Student: The starting design is a nanobody against Trafficking protein particle complex subunit 2-like, from Sternorrhyncha.

Target: MANRYYFVMVGREDNPLYQRGFSCKEANDNENKYYYEFIAHASLDLLDEQVWQTDHMYLKTIDKFNDMMVSAFVTPTGVKFLMVHDSKNEEGIKKFFTSVYELFIKYSLNPFYKINTPINSTYFDSKVNFLGRKFLTGN

Starting binder: EVQLQASGGGLVQAGGSLRLSCAASRSSSRILIMGWYRQAPGKQRELVASITIHRRANYPDSVKGRFAISRDNAENTVYLQMNSLKPEDTAVYYCNTLTSSGRLFWGQGTQVTVSS

Predicted structure:
Amino acid sequence: MANRYYFVMVGREDNPLYQRGFSCKEANDNENKYYYEFIAHASLDLLDEQVWQTDHMYLKTIDKFNDMMVSAFVTPTGVKFLMVHDSKNEEGIKKFFTSVYELFIKYSLNPFYKINTPINSTYFDSKVNFLGRKFLTGN
Amino acid sequence: EVQLQASGGGLVQAGGSLRLSCAASRSSSRILIMGWYRQAPGKQRELVASITIHRRANYPDSVKGRFAISRDNAENTVYLQMNSLKPEDTAVYYCNTLTSSGRLFWGQGTQVTVSS
Repeated sequence: MANRYYFVMVGREDNPLYQRGFSCKEANDNENKYYYEFIAHASLDLLDEQVWQTDHMYLKTIDKFNDMMVSAFVTPTGVKFLMVHDSKNEEGIKKFFTSVYELFIKYSLNPFYKINTPINSTYFDSKVNFLGRKFLTGN
Repeated sequence: EVQLQASGGGLVQAGGSLRLSCAASRSSSRILIMGWYRQAPGKQRELVASITIHRRANYPDSVKGRFAISRDNAENTVYLQMNSLKPEDTAVYYCNTLTSSGRLFWGQGTQVTVSS
């Protein structure tokens, strides 16, 4: 079984901006995206405690729940990237976060994008999907 | 095993208010997070609000400022105060919870209908 990855971008007011799963059987397995959404939301309390312990945007694993881990990346403007996963692929997750951050910066320069609102772009979604295959699932 | 009982739905005119409640049965596992989702006909089920045991709330932009989630940890009950209701808020509202044992439980759902 391939490892499971569920990516969430959370805005400055704890509002969801984007979410996407990466798994070979995510839609048809005993997976429930609501389970991952709740794990990610619960981890925000721990994220707030840990952000003050480092100057780095990538915080590594901030929370563990059953067989799942939550890795985090916090941007200078307070947008939070979370990955709920069961992998040991710390390096791939870091590369994924870094690449999505670069993509997000470019997307945020669009004058028609309202800051701190949901990202409803098929282009953004397709690029995130490519990055997930490149760094997470290797397909 | 957690059983969830939701109530408070109904028919209301646009601009009106409703208060939903959802009580969870007692469980040996601690209830970590409770939430409300909704599903309109032909649409996917979407998050409306969720709240952690430490009362950290999460709302999508579509309801932020209009809806407020709260919980009573002693009664294992979650509430959703819905104000300034719009016809597009019409849906079946489901409560759910995640326990410390890693189990996710859903209530039956309650219909909310907002007429223009």

How does it sit?

Tutor: Every structure and outcome here is computed, with no experimental check. Numbering runs sequentially along each chain, not by an antibody scheme.

The binder lies along a helical stretch of the target. Its framework residues Tyr37, Arg45 and Trp106 meet target Tyr34, while CDR1 and CDR3 gather around target Phe38 and reach Phe65. CDR2 covers a more polar patch around target His41 and Asp45.

Student: The first design has valine in place of Ile33 and methionine in place of Leu104. In CDR1, Ile33 rests on target Phe38 and His41; in CDR3, Leu104 meets target Tyr34, Tyr35 and Phe38. Does the predicted grip weaken or strengthen?

Tutor: It strengthens greatly, and this becomes the reference, the best design so far and the base for further swaps. Val33 contacts target Phe38 and Ala42, while Met104 keeps leucine's partners. Binder Thr52 and His54 gain contacts with target Asp45, though Arg56 loses its salt bridge there, and binder Leu98 reaches target Ile39. The helix may seat better, but this pair alone cannot show which swap matters.

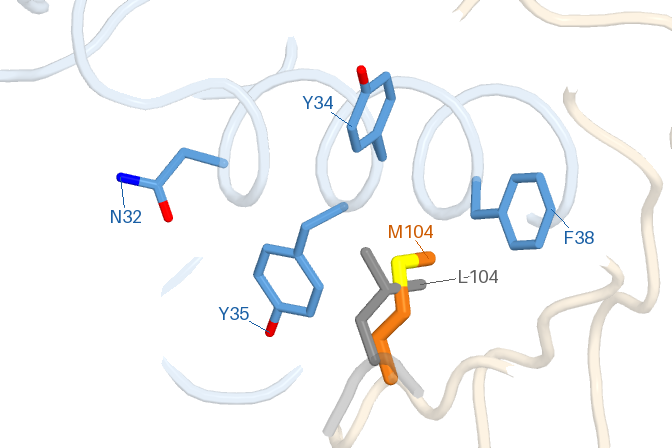
Methionine in place of Leu104 beside target Tyr34, Tyr35 and Phe38, with the old side chain gray, the new one orange and target residues blue. These views use one predicted model apiece and draw its polar contacts as dashes; the text follows the consensus of the predictions, so the two can differ.

Student: Consider threonine in place of Arg56. This CDR2 arginine forms salt bridges with target Asp14 and Asp48 and lies against Leu44. Is the prediction better, worse or equivalent?

Tutor: A far worse binder, with no reliable placement on the target. Short, neutral threonine probably cannot replace arginine's reach to both acidic side chains.

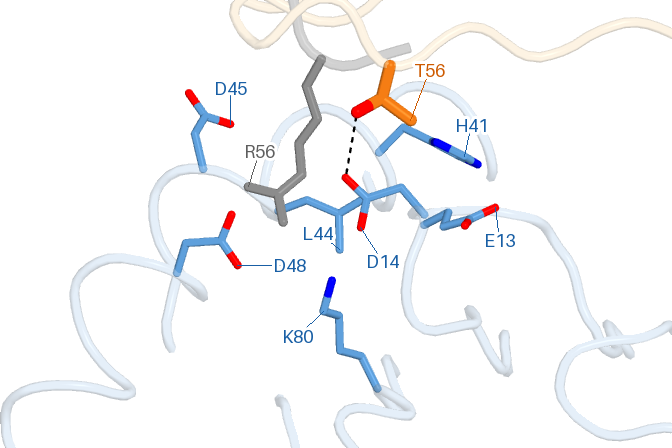
Threonine in place of Arg56, with target Asp14, His41, Leu44 and Asp48.

Student: Take tyrosine in place of Val33, valine in place of Tyr59 and lysine in place of Ser100. Val33 sits against target Phe38 and Ala42, Tyr59 in CDR2 grazes target Asn15 and Pro16, and Ser100 in CDR3 brushes target Phe65. What is that likely to do to binding?

Tutor: It is predicted to diminish it sharply, leaving no convincing complex. Tyrosine may be too bulky at position 33, but the three effects cannot be separated.

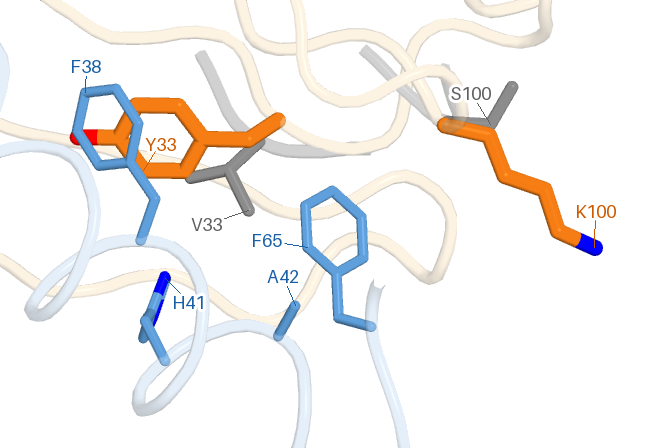
Tyrosine in place of Val33 and lysine in place of Ser100, with target Phe38, His41, Ala42 and Phe65.

Student: In CDR2, take aspartate in place of His54, threonine in place of Arg56 and proline in place of Ala57. His54 hydrogen-bonds to target Asp45, Arg56 makes its two salt bridges, and Ala57 skims target Glu13, Asp14 and His41. Does modelled recognition improve?

Tutor: No, it worsens greatly, and the binder sits differently. Asp54 lies against the like-charged target Glu31, Thr56 only grazes that residue, and Pro57 has no consistent partner. Losing Arg56 is damaging alone, so it could suffice here.

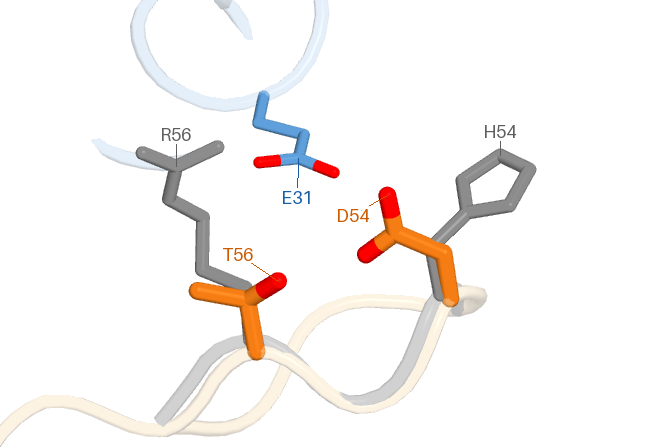
Threonine in place of Arg56 and aspartate in place of His54 near target Glu31, with the old binder overlaid on this design's pose.

Student: Binder Asn96, in CDR3, touches target Phe38. Should I expect histidine in place of Asn96 to leave binding intact or change it?

Tutor: Expect a change for the worse. His96 still touches Phe38, but binder Met104 loses its packing against target Tyr34 and Phe38. The larger ring may crowd this cluster.

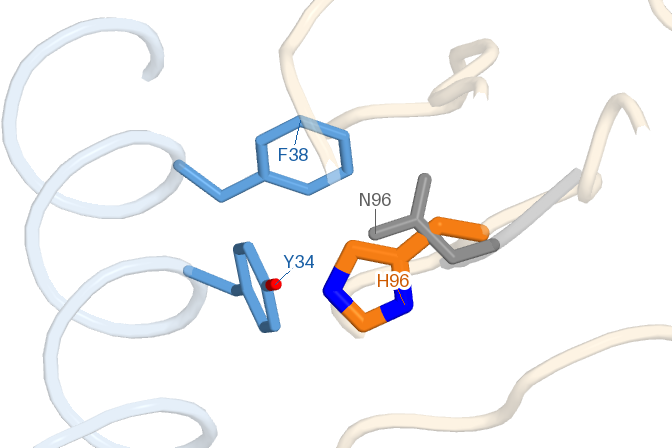
Histidine in place of Asn96, with target Tyr34 and Phe38.

Student: Imagine the reference with only proline in place of Ile51, a CDR2 residue that hardly reaches target His41. How would affinity compare?

Tutor: Predicted affinity is much lower, and no dependable pose emerges. Proline restricts the backbone and lacks an amide hydrogen, so it may distort the start of CDR2.

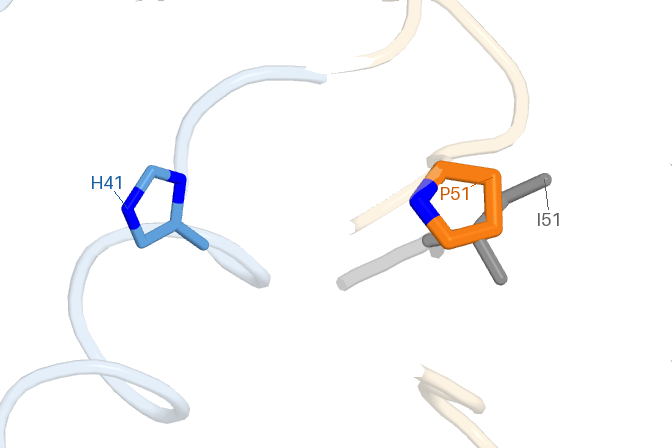
Proline in place of Ile51, with target His41.

Student: At that same lightly touching position, does glutamate in place of Ile51 weaken or strengthen the grip?

Tutor: It weakens the predicted grip greatly. Glu51 still skims target His41, and binder Arg56 even gains a salt bridge to target Asp45, so the contacts don't explain it. Both swaps together suggest that isoleucine supports the binder's own fold.

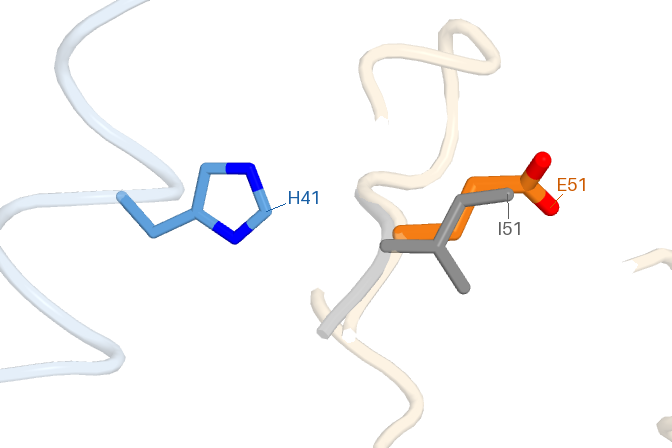
Glutamate in place of Ile51, with target His41.

Student: How about leucine in place of Ser101, which in CDR3 just brushes target Asn66: better, worse or equivalent?

Tutor: About equivalent in the prediction, so the reference keeps serine. Leucine makes the same glancing contact, and probably finds little to bury itself against.

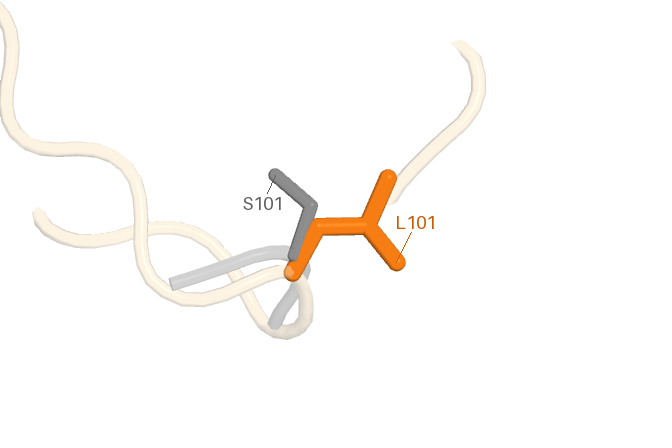
Leucine in place of Ser101, with no target residue close enough to draw.

Student: Met104 lies against target Tyr34, Tyr35 and Phe38. What is isoleucine in place of Met104 likely to do?

Tutor: Likely diminish binding, by the prediction. Ile104 keeps Tyr35 and Phe38 but loses Tyr34, and a backbone hydrogen bond between binder Arg45 and that tyrosine also goes. A side chain that branches so near the backbone may span the three rings less easily.

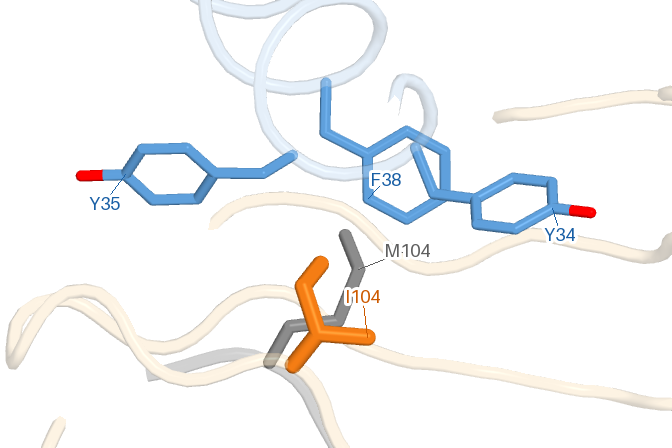
Isoleucine in place of Met104, with target Tyr34, Tyr35 and Phe38.

Student: Ile53, in CDR2, makes only marginal contact with target Asp45. Does tyrosine in place of Ile53 improve recognition?

Tutor: Yes, predicted recognition improves, and this design becomes the reference. Tyr53 stays marginal, but binder His54 gains a backbone hydrogen bond with target Asp45. The benefit may come indirectly, through the loop's shape.

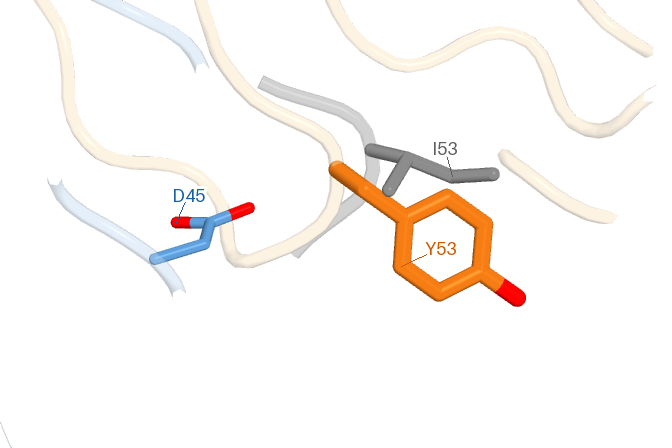
Tyrosine in place of Ile53, with target Asp45.

Student: Val33 nestles against target Phe38 and Ala42. Should isoleucine in place of Val33, restoring the starting residue, leave binding intact or change it?

Tutor: It changes predicted binding much for the worse, and the binder's placement becomes uncertain. Isoleucine does fit in the starting design, so it is not strictly excluded, but its extra carbon may hinder close seating. This suggests valine contributes to the first design's gain.

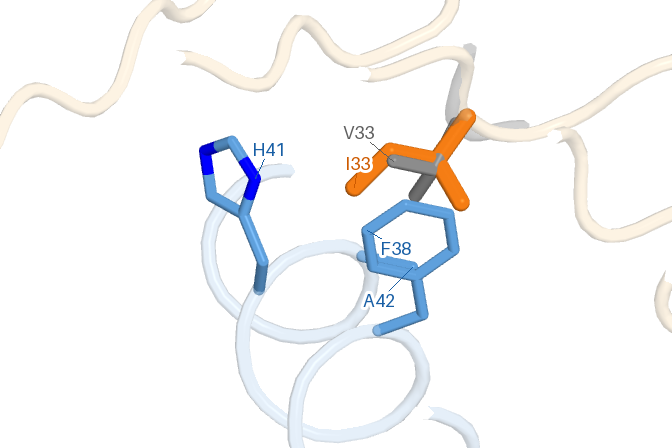
Isoleucine in place of Val33, with target Phe38, His41 and Ala42.

Student: Imagine valine in place of Leu98 and valine in place of Thr99, both in CDR3. Leu98 contacts target Tyr35, Phe38, Ile39 and Phe65, while Thr99 only grazes that last residue. How would affinity compare?

Tutor: Computed affinity is far lower than the reference's, with no trustworthy pose. Shortening Leu98 plausibly leaves a hydrophobic hollow unfilled, although the swap at 99 may contribute.

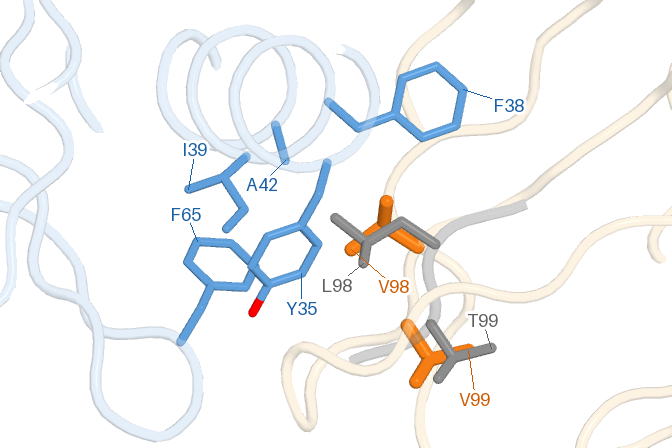
Valine in place of both Leu98 and Thr99, with target Tyr35, Phe38, Ile39 and Phe65.

Student: Now take arginine in place of His54, leucine in place of Asn58 and leucine in place of Met104. His54 contacts target Asp45, Asn58 in CDR2 touches target His41, and Met104 spans the three aromatic rings. Weaker or stronger grip?

Tutor: Stronger, as predicted, and all three swaps enter the reference. Arg54 hydrogen-bonds to the backbone of target Asp45, Leu58 meets target Asp14, His41 and Leu44, and Leu104 keeps all three rings. Binder Asp61 and Lys64 gain hydrogen bonds to target Asn15 and Glu13 respectively, while binder Thr52 and Arg56 each lose a contact with target His41. Broader packing at 58 may help, but no swap is isolated.

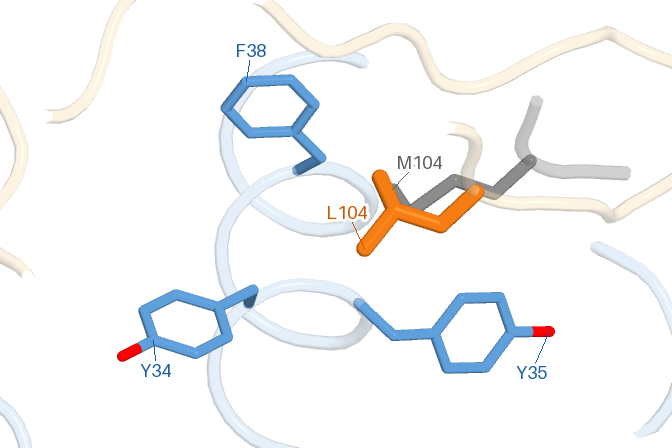
Leucine in place of Met104, with target Tyr34, Tyr35 and Phe38.

Student: In CDR3, Ser100 brushes target Phe65, and Gly102 makes a backbone hydrogen bond with target Asn66. Do aspartate in place of Ser100 and glutamate in place of Gly102 improve recognition?

Tutor: No, modelled recognition worsens sharply, and no clear binding arrangement remains. The loop may need glycine's flexibility, or tolerate two added negative charges poorly.

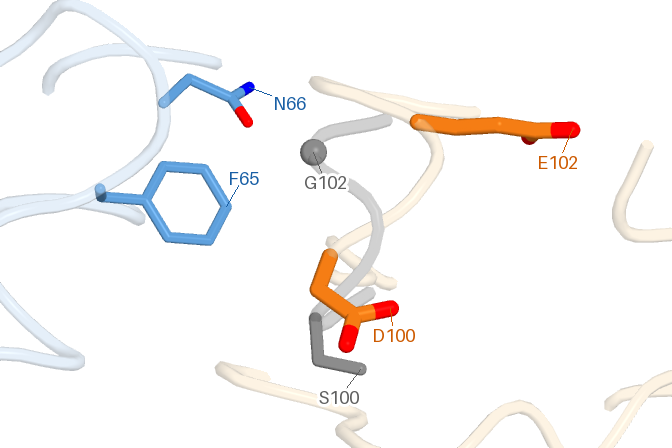
Glutamate in place of Gly102 and aspartate in place of Ser100, overlaid on the reference pose with target Phe65 and Asn66.

Student: Leu58 rests against target Asp14, His41 and Leu44. Should I expect isoleucine in place of Leu58 to change binding?

Tutor: Expect it to stay about intact, so the reference keeps leucine. Ile58 holds those partners and adds target Pro16, while binder Lys64 loses its hydrogen bond to the backbone of target Glu13. This site seems to accept either shape.

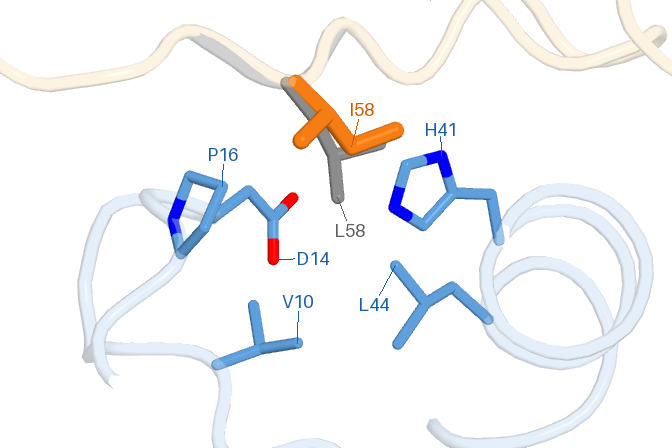
Isoleucine in place of Leu58, with target Asp14, Pro16, His41 and Leu44.

Student: Which design ranks best overall?

Tutor: The one with valine in place of Ile33, tyrosine in place of Ile53, arginine in place of His54 and leucine in place of Asn58, with position 104 back at leucine. It is predicted to bind far better than the start, with a confidently modelled interface.

Its sequence: EVQLQASGGGLVQAGGSLRLSCAASRSSSRILVMGWYRQAPGKQRELVASITYRRRALYPDSVKGRFAISRDNAENTVYLQMNSLKPEDTAVYYCNTLTSSGRLFWGQGTQVTVSS

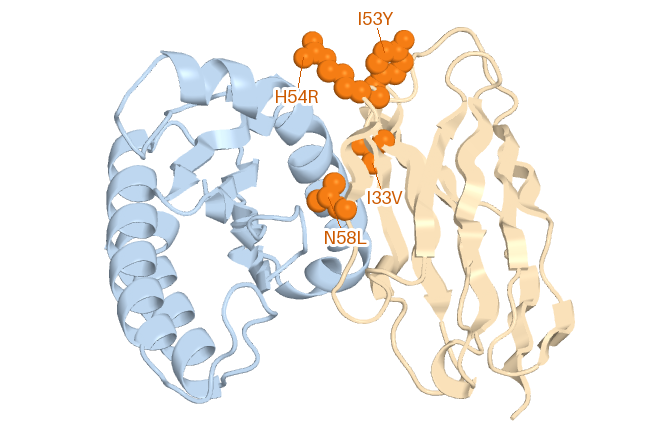
The whole final complex, with the target pale blue, the binder pale orange and side chains that differ from the start as orange spheres.

Student: So what does this target want from a binder?

Tutor: The predictions favor closely fitted hydrophobic side chains around target Tyr34, Tyr35 and Phe38: a small valine at binder position 33, leucine at 98, and leucine or methionine at 104, beside a compact Asn96 and the framework aromatics.

On the polar side, they favor binder Arg56 bridging target Asp14 and Asp48, leucine or isoleucine at 58 over target His41 and Leu44, and tyrosine at 53 in the loop that hydrogen-bonds to target Asp45.

They disfavor extra bulk at binder positions 33 or 96, isoleucine at 104, threonine at 56, and proline or glutamate at 51. With less certainty, since those swaps come in pairs, they also argue against shortening Leu98 or making positions 100 and 102 acidic.